The chemical problem at this site was to satisfy an exposed strand edge, whose backbone offers hydrogen bonds, while also covering a neighbouring helix and loops where polar, charged and hydrophobic groups lie close together. The target was a thioesterase domain-containing protein from Actinomycetes, and its partner a 75-residue minibinder. All structures and binding changes here came from computational prediction, and none was measured.

Target sequence: MREPFRTRIKVRHYELDTLGHLNHAVYHSYGEVSRLELMELAGGLNSGMRDANLAFVLLESHIVFRRELRAGDVVDVTCDAKFGTGKTFHMDSNIYKVDGTLSAEITCTLGLMDLERRKLVDDPRGRIERAGVDLKVLSTSE

Starting binder: SPSGFPRMEITIKPVLNDDLEVDLEDLIEAQDEAEARLADAESSGLLAVPGEFVIEVPNDDGDVAAKVEVTWKPE

Computed backbone of the complex, before any changes:
Amino acid sequence: MREPFRTRIKVRHYELDTLGHLNHAVYHSYGEVSRLELMELAGGLNSGMRDANLAFVLLESHIVFRRELRAGDVVDVTCDAKFGTGKTFHMDSNIYKVDGTLSAEITCTLGLMDLERRKLVDDPRGRIERAGVDLKVLSTSE
Amino acid sequence: SPSGFPRMEITIKPVLNDDLEVDLEDLIEAQDEAEARLADAESSGLLAVPGEFVIEVPNDDGDVAAKVEVTWKPE
Repeated sequence: MREPFRTRIKVRHYELDTLGHLNHAVYHSYGEVSRLELMELAGGLNSGMRDANLAFVLLESHIVFRRELRAGDVVDVTCDAKFGTGKTFHMDSNIYKVDGTLSAEITCTLGLMDLERRKLVDDPRGRIERAGVDLKVLSTSE
Repeated sequence: SPSGFPRMEITIKPVLNDDLEVDLEDLIEAQDEAEARLADAESSGLLAVPGEFVIEVPNDDGDVAAKVEVTWKPE
């Protein structure tokens, strides 16, 4: 299995709560940064998707917090797509401190929106591949 | 939590009404609002107990085409 895509982020002071810990909502944003960078790398934000009237839609973000983060911490935020057989798929992220400590686990459930119909498509994997998305970049399982 | 990082779970869940049109940009903006409100709830100490809120996403006709449901659960 290939290692998942990762984005390196440095925690900033203005992202902290009053206790000096990274705000819980900001962990979701870190996952989003990694997810969007991976989508861009795979071609998921390209003209092929736009021409096909397709957009990714977040349907659920579930976060389990394991270790606090503080200003000056540096983390690697992973992201990896996993496709099933239905209308939904996952793009999950883990947040690691640089020493390897697992700080959070983010499970994201996504769908593919047909912007013309304004409904989720039945075969998101097939539709994004036909739109030019590189599945092997997006997913270590492809 | 200052006394050992609790196992906290947070869910942010956009729920679409399949029968109605939803503007994706409005849905994204509502998700951003949900993050801001969650940060505010944290600053106010509200995450110490289970809680929830919902942001409704109306379409151009004013019907609720989607909701962003936020729940949290300290362990």

## Mutant 1: position 21

Aspartate in place of Glu21 made no predicted difference to binding. The glutamate, in a binder loop, had formed a salt bridge with target Arg118; the shorter aspartate still touched the arginine but no longer bridged to it. That ion pair apparently contributed little, and the starting design remained the running best.

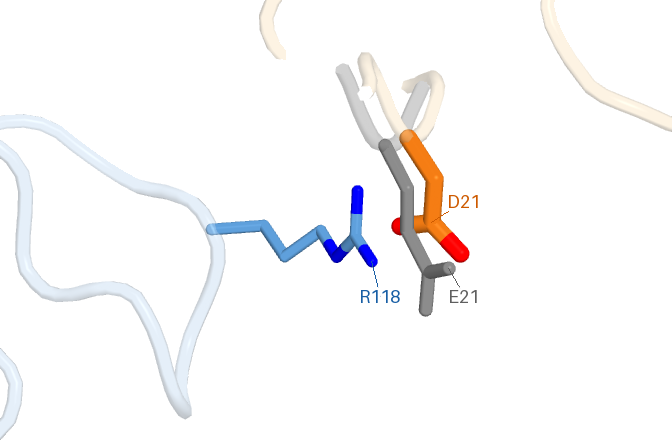
Aspartate in place of Glu21 beside target Arg118, with the old side chain gray, the new one orange and the target blue. In every panel, a dashed line is a polar contact in that particular model; the text follows the consensus of the predictions, so the two can differ.

## Mutant 2: position 5

For predicted binding, isoleucine in place of Phe5 was inconsequential. This loop phenylalanine had lain against target Phe65, Arg66, Arg67 and Glu68, whereas isoleucine reached only Arg67. Elsewhere, binder Leu24 met target Leu115, perhaps compensating. Phenylalanine stayed.

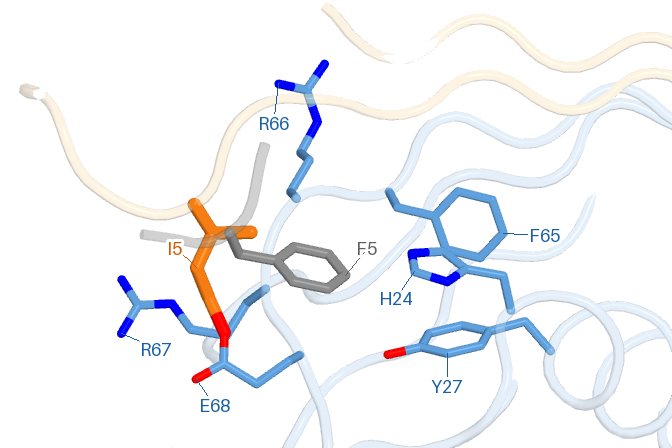
Isoleucine in place of Phe5, with target His24, Tyr27 and Phe65 through Glu68.

## Mutant 3: position 35

Carrying leucine in place of Glu35, the binder was predicted to bind far better than the running best. From the binder's helix, the glutamate had hydrogen-bonded to target His28 and Ser29, but it also sat near target Glu32. Leucine gave up those bonds and still rested against His28, so relief of charge repulsion probably outweighed their loss. Binder Leu24 again met target Leu115. Leu35 was carried forward.

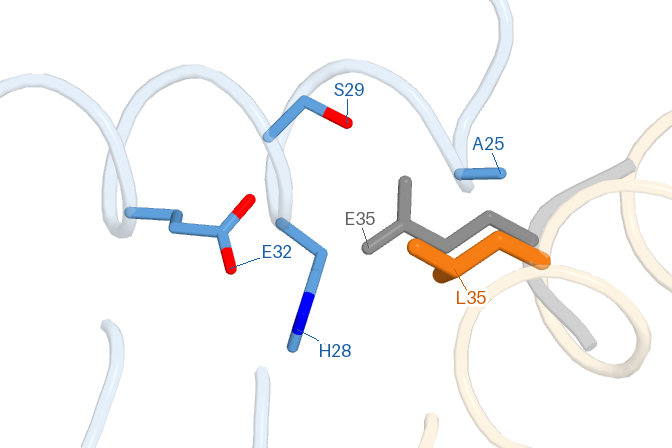
Leucine in place of Glu35, with target Ala25, His28, Ser29 and Glu32.

## Mutant 4: position 43

With asparagine in place of Ser43, the binder showed a computed gain in affinity. The helix serine had only grazed target Asn23. The longer asparagine reached target Thr18 and hydrogen-bonded to its backbone, a plausible source of the gain, while binder Glu42 came against target Asp17. Asn43 was kept.

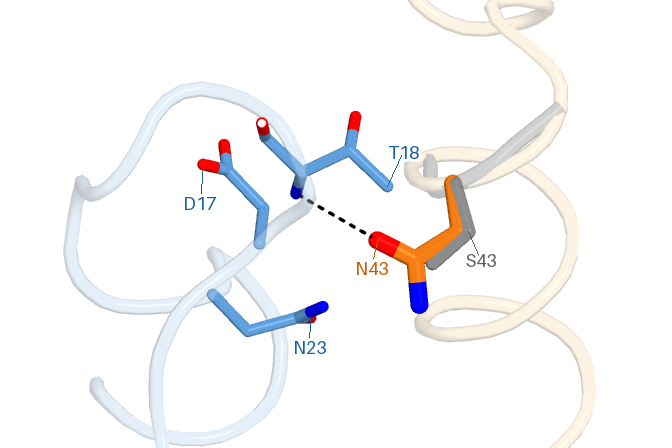
Asparagine in place of Ser43, with target Asp17, Thr18 and Asn23.

## Mutant 5: position 42

Once phenylalanine stood in place of Glu42, the modelled interaction was severely undermined. Despite lying near target Asp17, this helix glutamate had hydrogen-bonded to both the backbone and side chain of target His24. The ring touched both residues but could not supply those bonds, which likely explains much of the loss. Binder Asn43 also let go of target Thr18, and binder Ile10 of His24. The mutation was dropped.

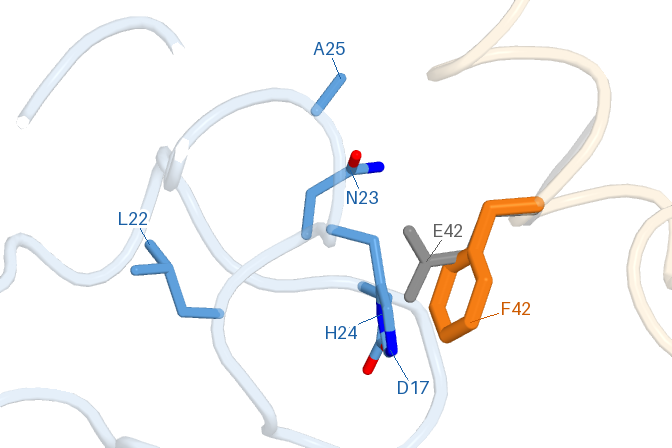
Phenylalanine in place of Glu42, with target Asp17 and Leu22 through Ala25.

## Mutant 6: position 4

For serine in place of Gly4, the prediction was no difference. Neither residue made lasting contact with the target from this loop position, and glycine was retained.

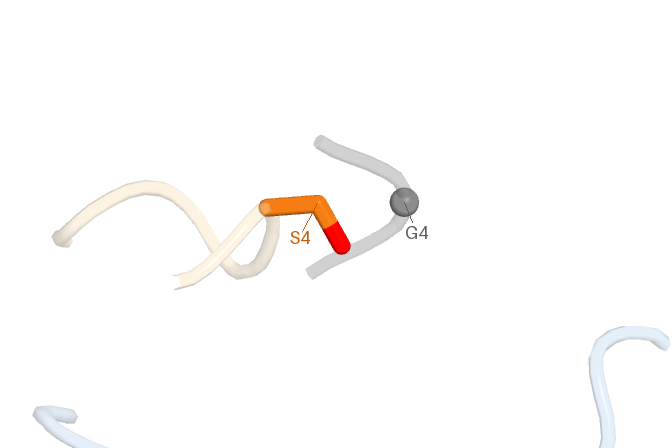
Serine in place of Gly4, with the old binder laid onto the new pose and no target residue near enough to draw.

## Mutant 7: positions 5 and 42

For predicted binding, tryptophan in place of Phe5 together with leucine in place of Glu42 was very harmful. Tryptophan kept the loop against target His21, His24, Arg67 and Glu68 but lost Phe65. Leucine touched target Asn23 and His24 without the glutamate's hydrogen bonds. The earlier phenylalanine result casts suspicion on position 42, though this pair cannot apportion the blame. Neither mutation was kept.

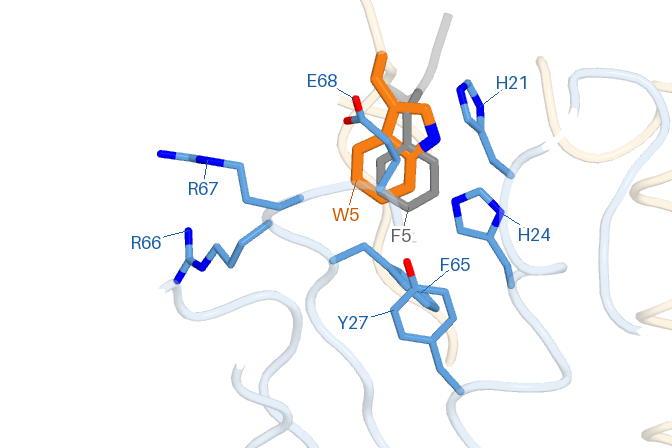
Tryptophan in place of Phe5, with target His21, His24, Tyr27 and Phe65 through Glu68.

## Mutant 8: positions 27 and 35

Carrying proline in place of Leu27 and phenylalanine in place of Leu35, the binder was expected to bind far worse. Proline lost a glancing contact with target Val57, while phenylalanine still met target His28. Along the binder's first strand, Ile12, Pro14 and Leu16 parted from target His28, Leu58 and Leu120, respectively. Proline may have distorted the helix, or the ring may have crowded the interface. Both were discarded.

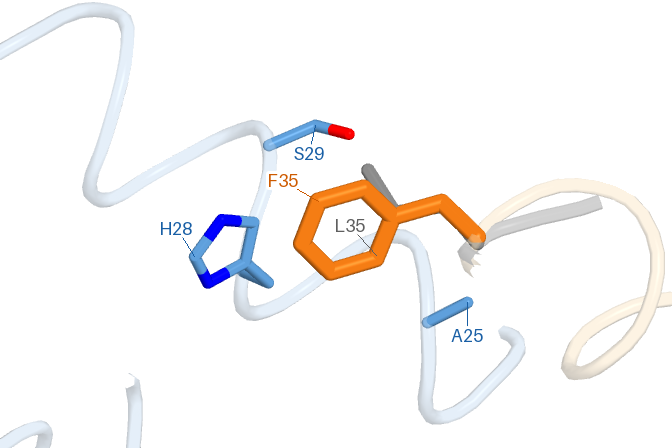
Phenylalanine in place of Leu35, with target Ala25, His28 and Ser29.

## Mutant 9: position 10

With tyrosine in place of Ile10, the binder showed a large loss in predicted affinity. This strand position kept its backbone bond to target Ile63 and its contacts with His24 and Phe65. However, binder Leu38 left target Ala25, binder Leu47 left His24, and binder Asn43 lost its bond to target Thr18. The bulkier ring may have wedged the binder's helix away. Isoleucine stayed.

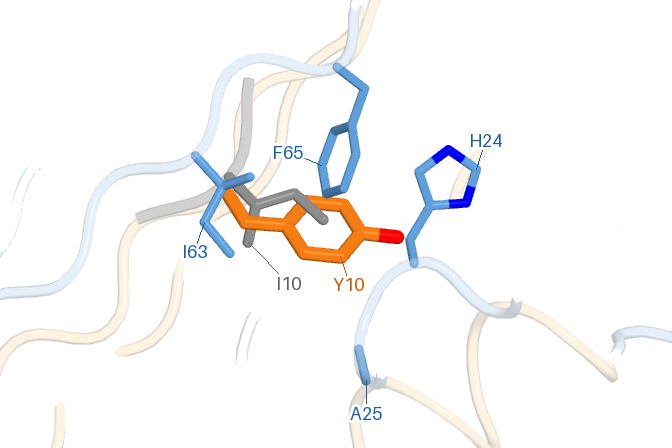
Tyrosine in place of Ile10, with target His24, Ala25, Ile63 and Phe65.

## Mutant 10: position 9

Once leucine was put in place of Glu9, the computed interaction was greatly weakened. The strand glutamate had hydrogen-bonded to target His62 and leaned on both His62 and Val64. Leucine merely touched His62, and binder Phe5 lost target Phe65. A branched hydrocarbon may fit poorly beside this histidine, and the mutation was set aside.

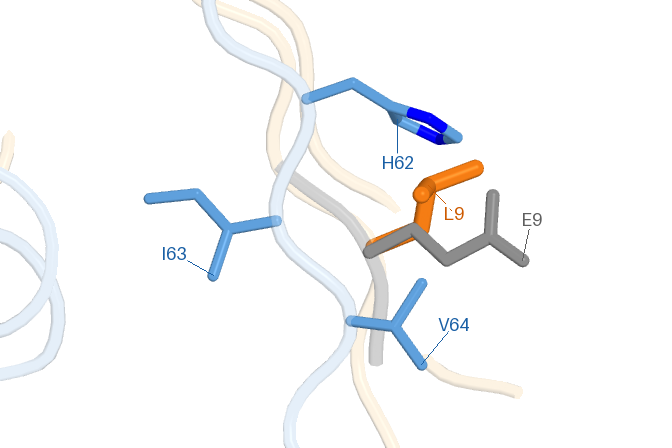
Leucine in place of Glu9, with target His62, Ile63 and Val64.

## Mutant 11: positions 8 and 14

For glycine in place of Met8 with valine in place of Pro14, the prediction was better binding. Glycine surrendered methionine's side-chain contacts with target His24 and Phe65 but kept the backbone bond to Phe65. Further along the strand, valine, which has the amide hydrogen that proline lacks, formed a backbone bond with target Leu59.

Binder Val22 and Asp23 also engaged target Arg118, by backbone pairing and a salt bridge respectively, and binder Gln31 bonded to the backbone of target Leu58. Longer strand pairing is an attractive explanation, but neither mutation was tested alone. Both were carried forward.

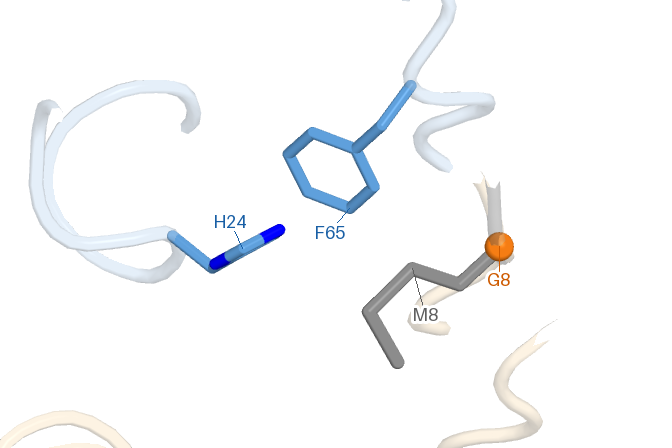
Glycine in place of Met8, with target His24 and Phe65.

## Mutant 12: positions 1 and 39

For modelled binding, isoleucine in place of Ser1 with valine in place of Ala39 mattered little. The previously free terminus brushed target Leu19. In the helix, valine lay against target Asn23, where alanine had made a backbone hydrogen bond. Binder Glu42 gained a bond to Asn23, but binder Asp23 lost its salt bridge, and helix contacts with target Ala25 and Thr18 lapsed. These changes may have cancelled, and neither mutation was kept.

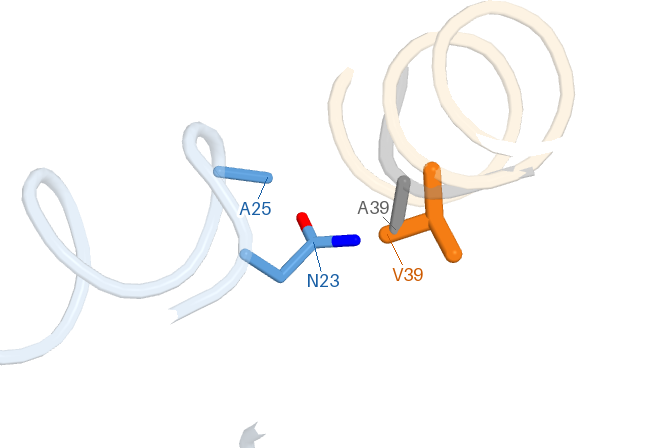
Valine in place of Ala39, with target Asn23 and Ala25.

## Mutant 13: position 7

Carrying glycine in place of Arg7, the binder was predicted to bind like the running best. The loop traded contact with target Arg66 for a backbone bond to Phe65. Binder Phe5 slipped from target His21 and Glu68, and binder Asp23 lost its salt bridge. The exchange seemed even, and arginine remained.

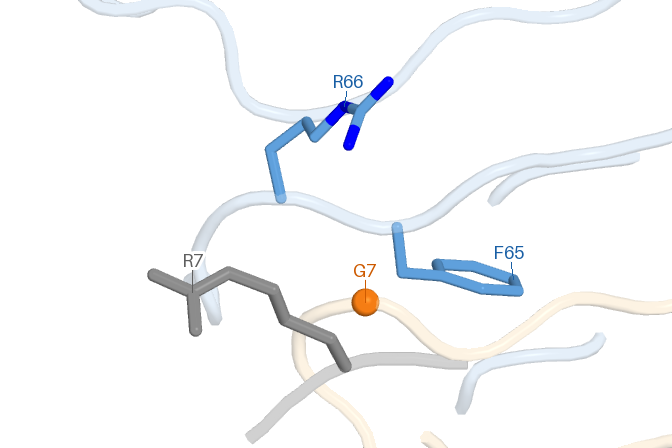
Glycine in place of Arg7, with target Phe65 and Arg66.

## Mutant 14: position 12

With phenylalanine in place of Ile12, computed affinity was on a par with the running best. The strand kept its backbone bond to target Ser61 and its contact with His28. The ring added contact with Ser61, while binder Lys13 left target Glu60. There was apparently room for bulk here but no reward, and isoleucine stayed.

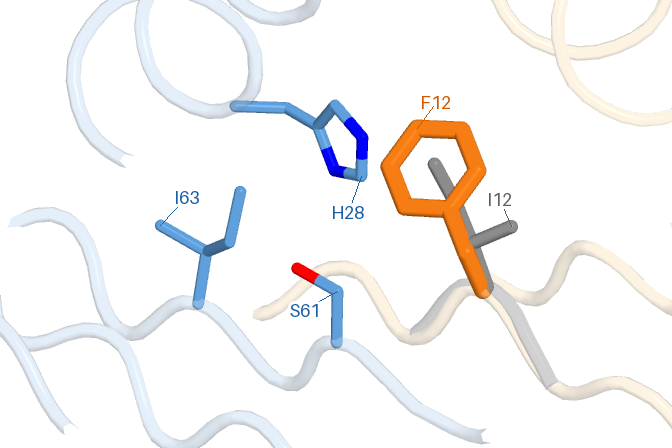
Phenylalanine in place of Ile12, with target His28, Ser61 and Ile63.

## Mutant 15: positions 9 and 23

Once asparagine stood in place of Glu9 and alanine in place of Asp23, the predicted interaction was preserved. Alanine gave up the loop's salt bridge to target Arg118. Asparagine lost the hydrogen bond to target His62 but, unlike leucine, still touched both His62 and Val64. That bond alone therefore seems unlikely to explain the leucine result; polarity or fit may matter more. Neither mutation was adopted.

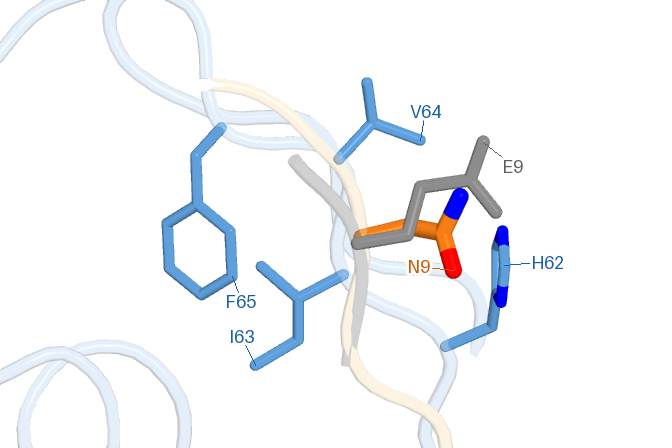
Asparagine in place of Glu9, with target His62 through Phe65.

## Mutant 16: positions 10 and 42

For leucine in place of Ile10 with aspartate in place of Glu42, the prediction was better binding. Leucine retained the backbone bond to target Ile63 and the contact with Phe65, while its side chain shifted from His24 to Ile63. Aspartate preserved the hydrogen bonds to target His24, still near Asp17. Binder Asn43 gained contact with Asp17 and a backbone bond to target Thr18, and binder Trp72 reached His24. The pair may have let the surfaces settle closer, and both were kept.

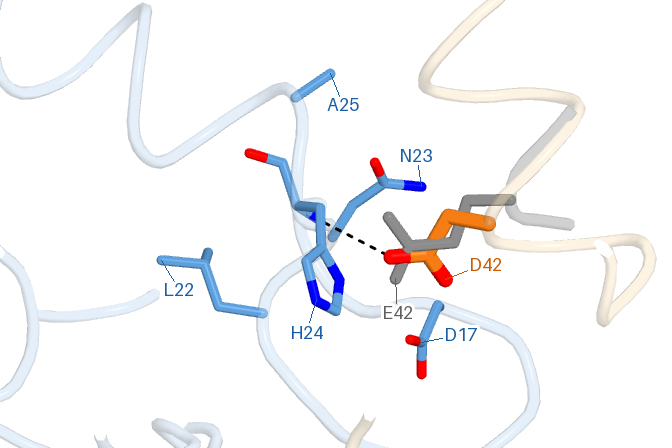
Aspartate in place of Glu42, with target Asp17 and Leu22 through Ala25.

## The resulting design

That last mutant was the best overall, predicted to bind far better than the start. It carried Gly8, Leu10, Val14, Leu35, Asp42 and Asn43.

Final binder: SPSGFPRGELTIKVVLNDDLEVDLEDLIEAQDEALARLADADNSGLLAVPGEFVIEVPNDDGDVAAKVEVTWKPE

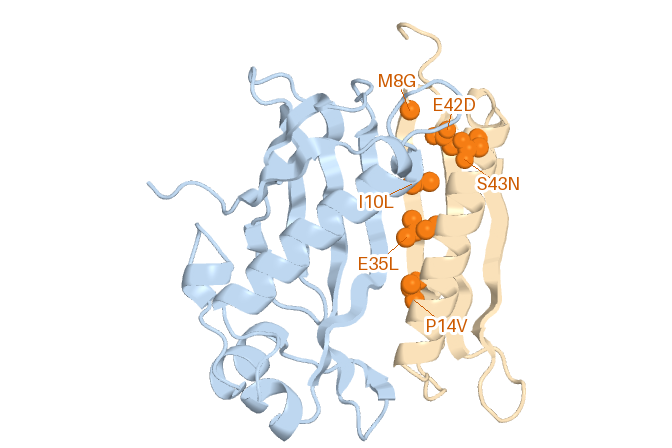
The whole final complex, with the target pale blue, the binder pale orange and side chains that differ from the start as orange spheres.

The predictions favored a binder strand paired through positions 8, 10, 12 and 14 with target Phe65, Ile63, Ser61 and Leu59. Along it they preferred a polar residue at 9, a medium-sized aliphatic one at 10 and, probably, a free backbone amide at 14. On the binder's helix they favored leucine at 35 against target His28, a carboxylate at 42 for target His24, and asparagine at 43 for target Thr18.

Salt bridges to target Arg118 appeared dispensable. The choices to avoid were an acid at 35 beside target Glu32, leucine at 9, tyrosine at 10, a hydrophobe at 42, and proline at 27 combined with phenylalanine at 35.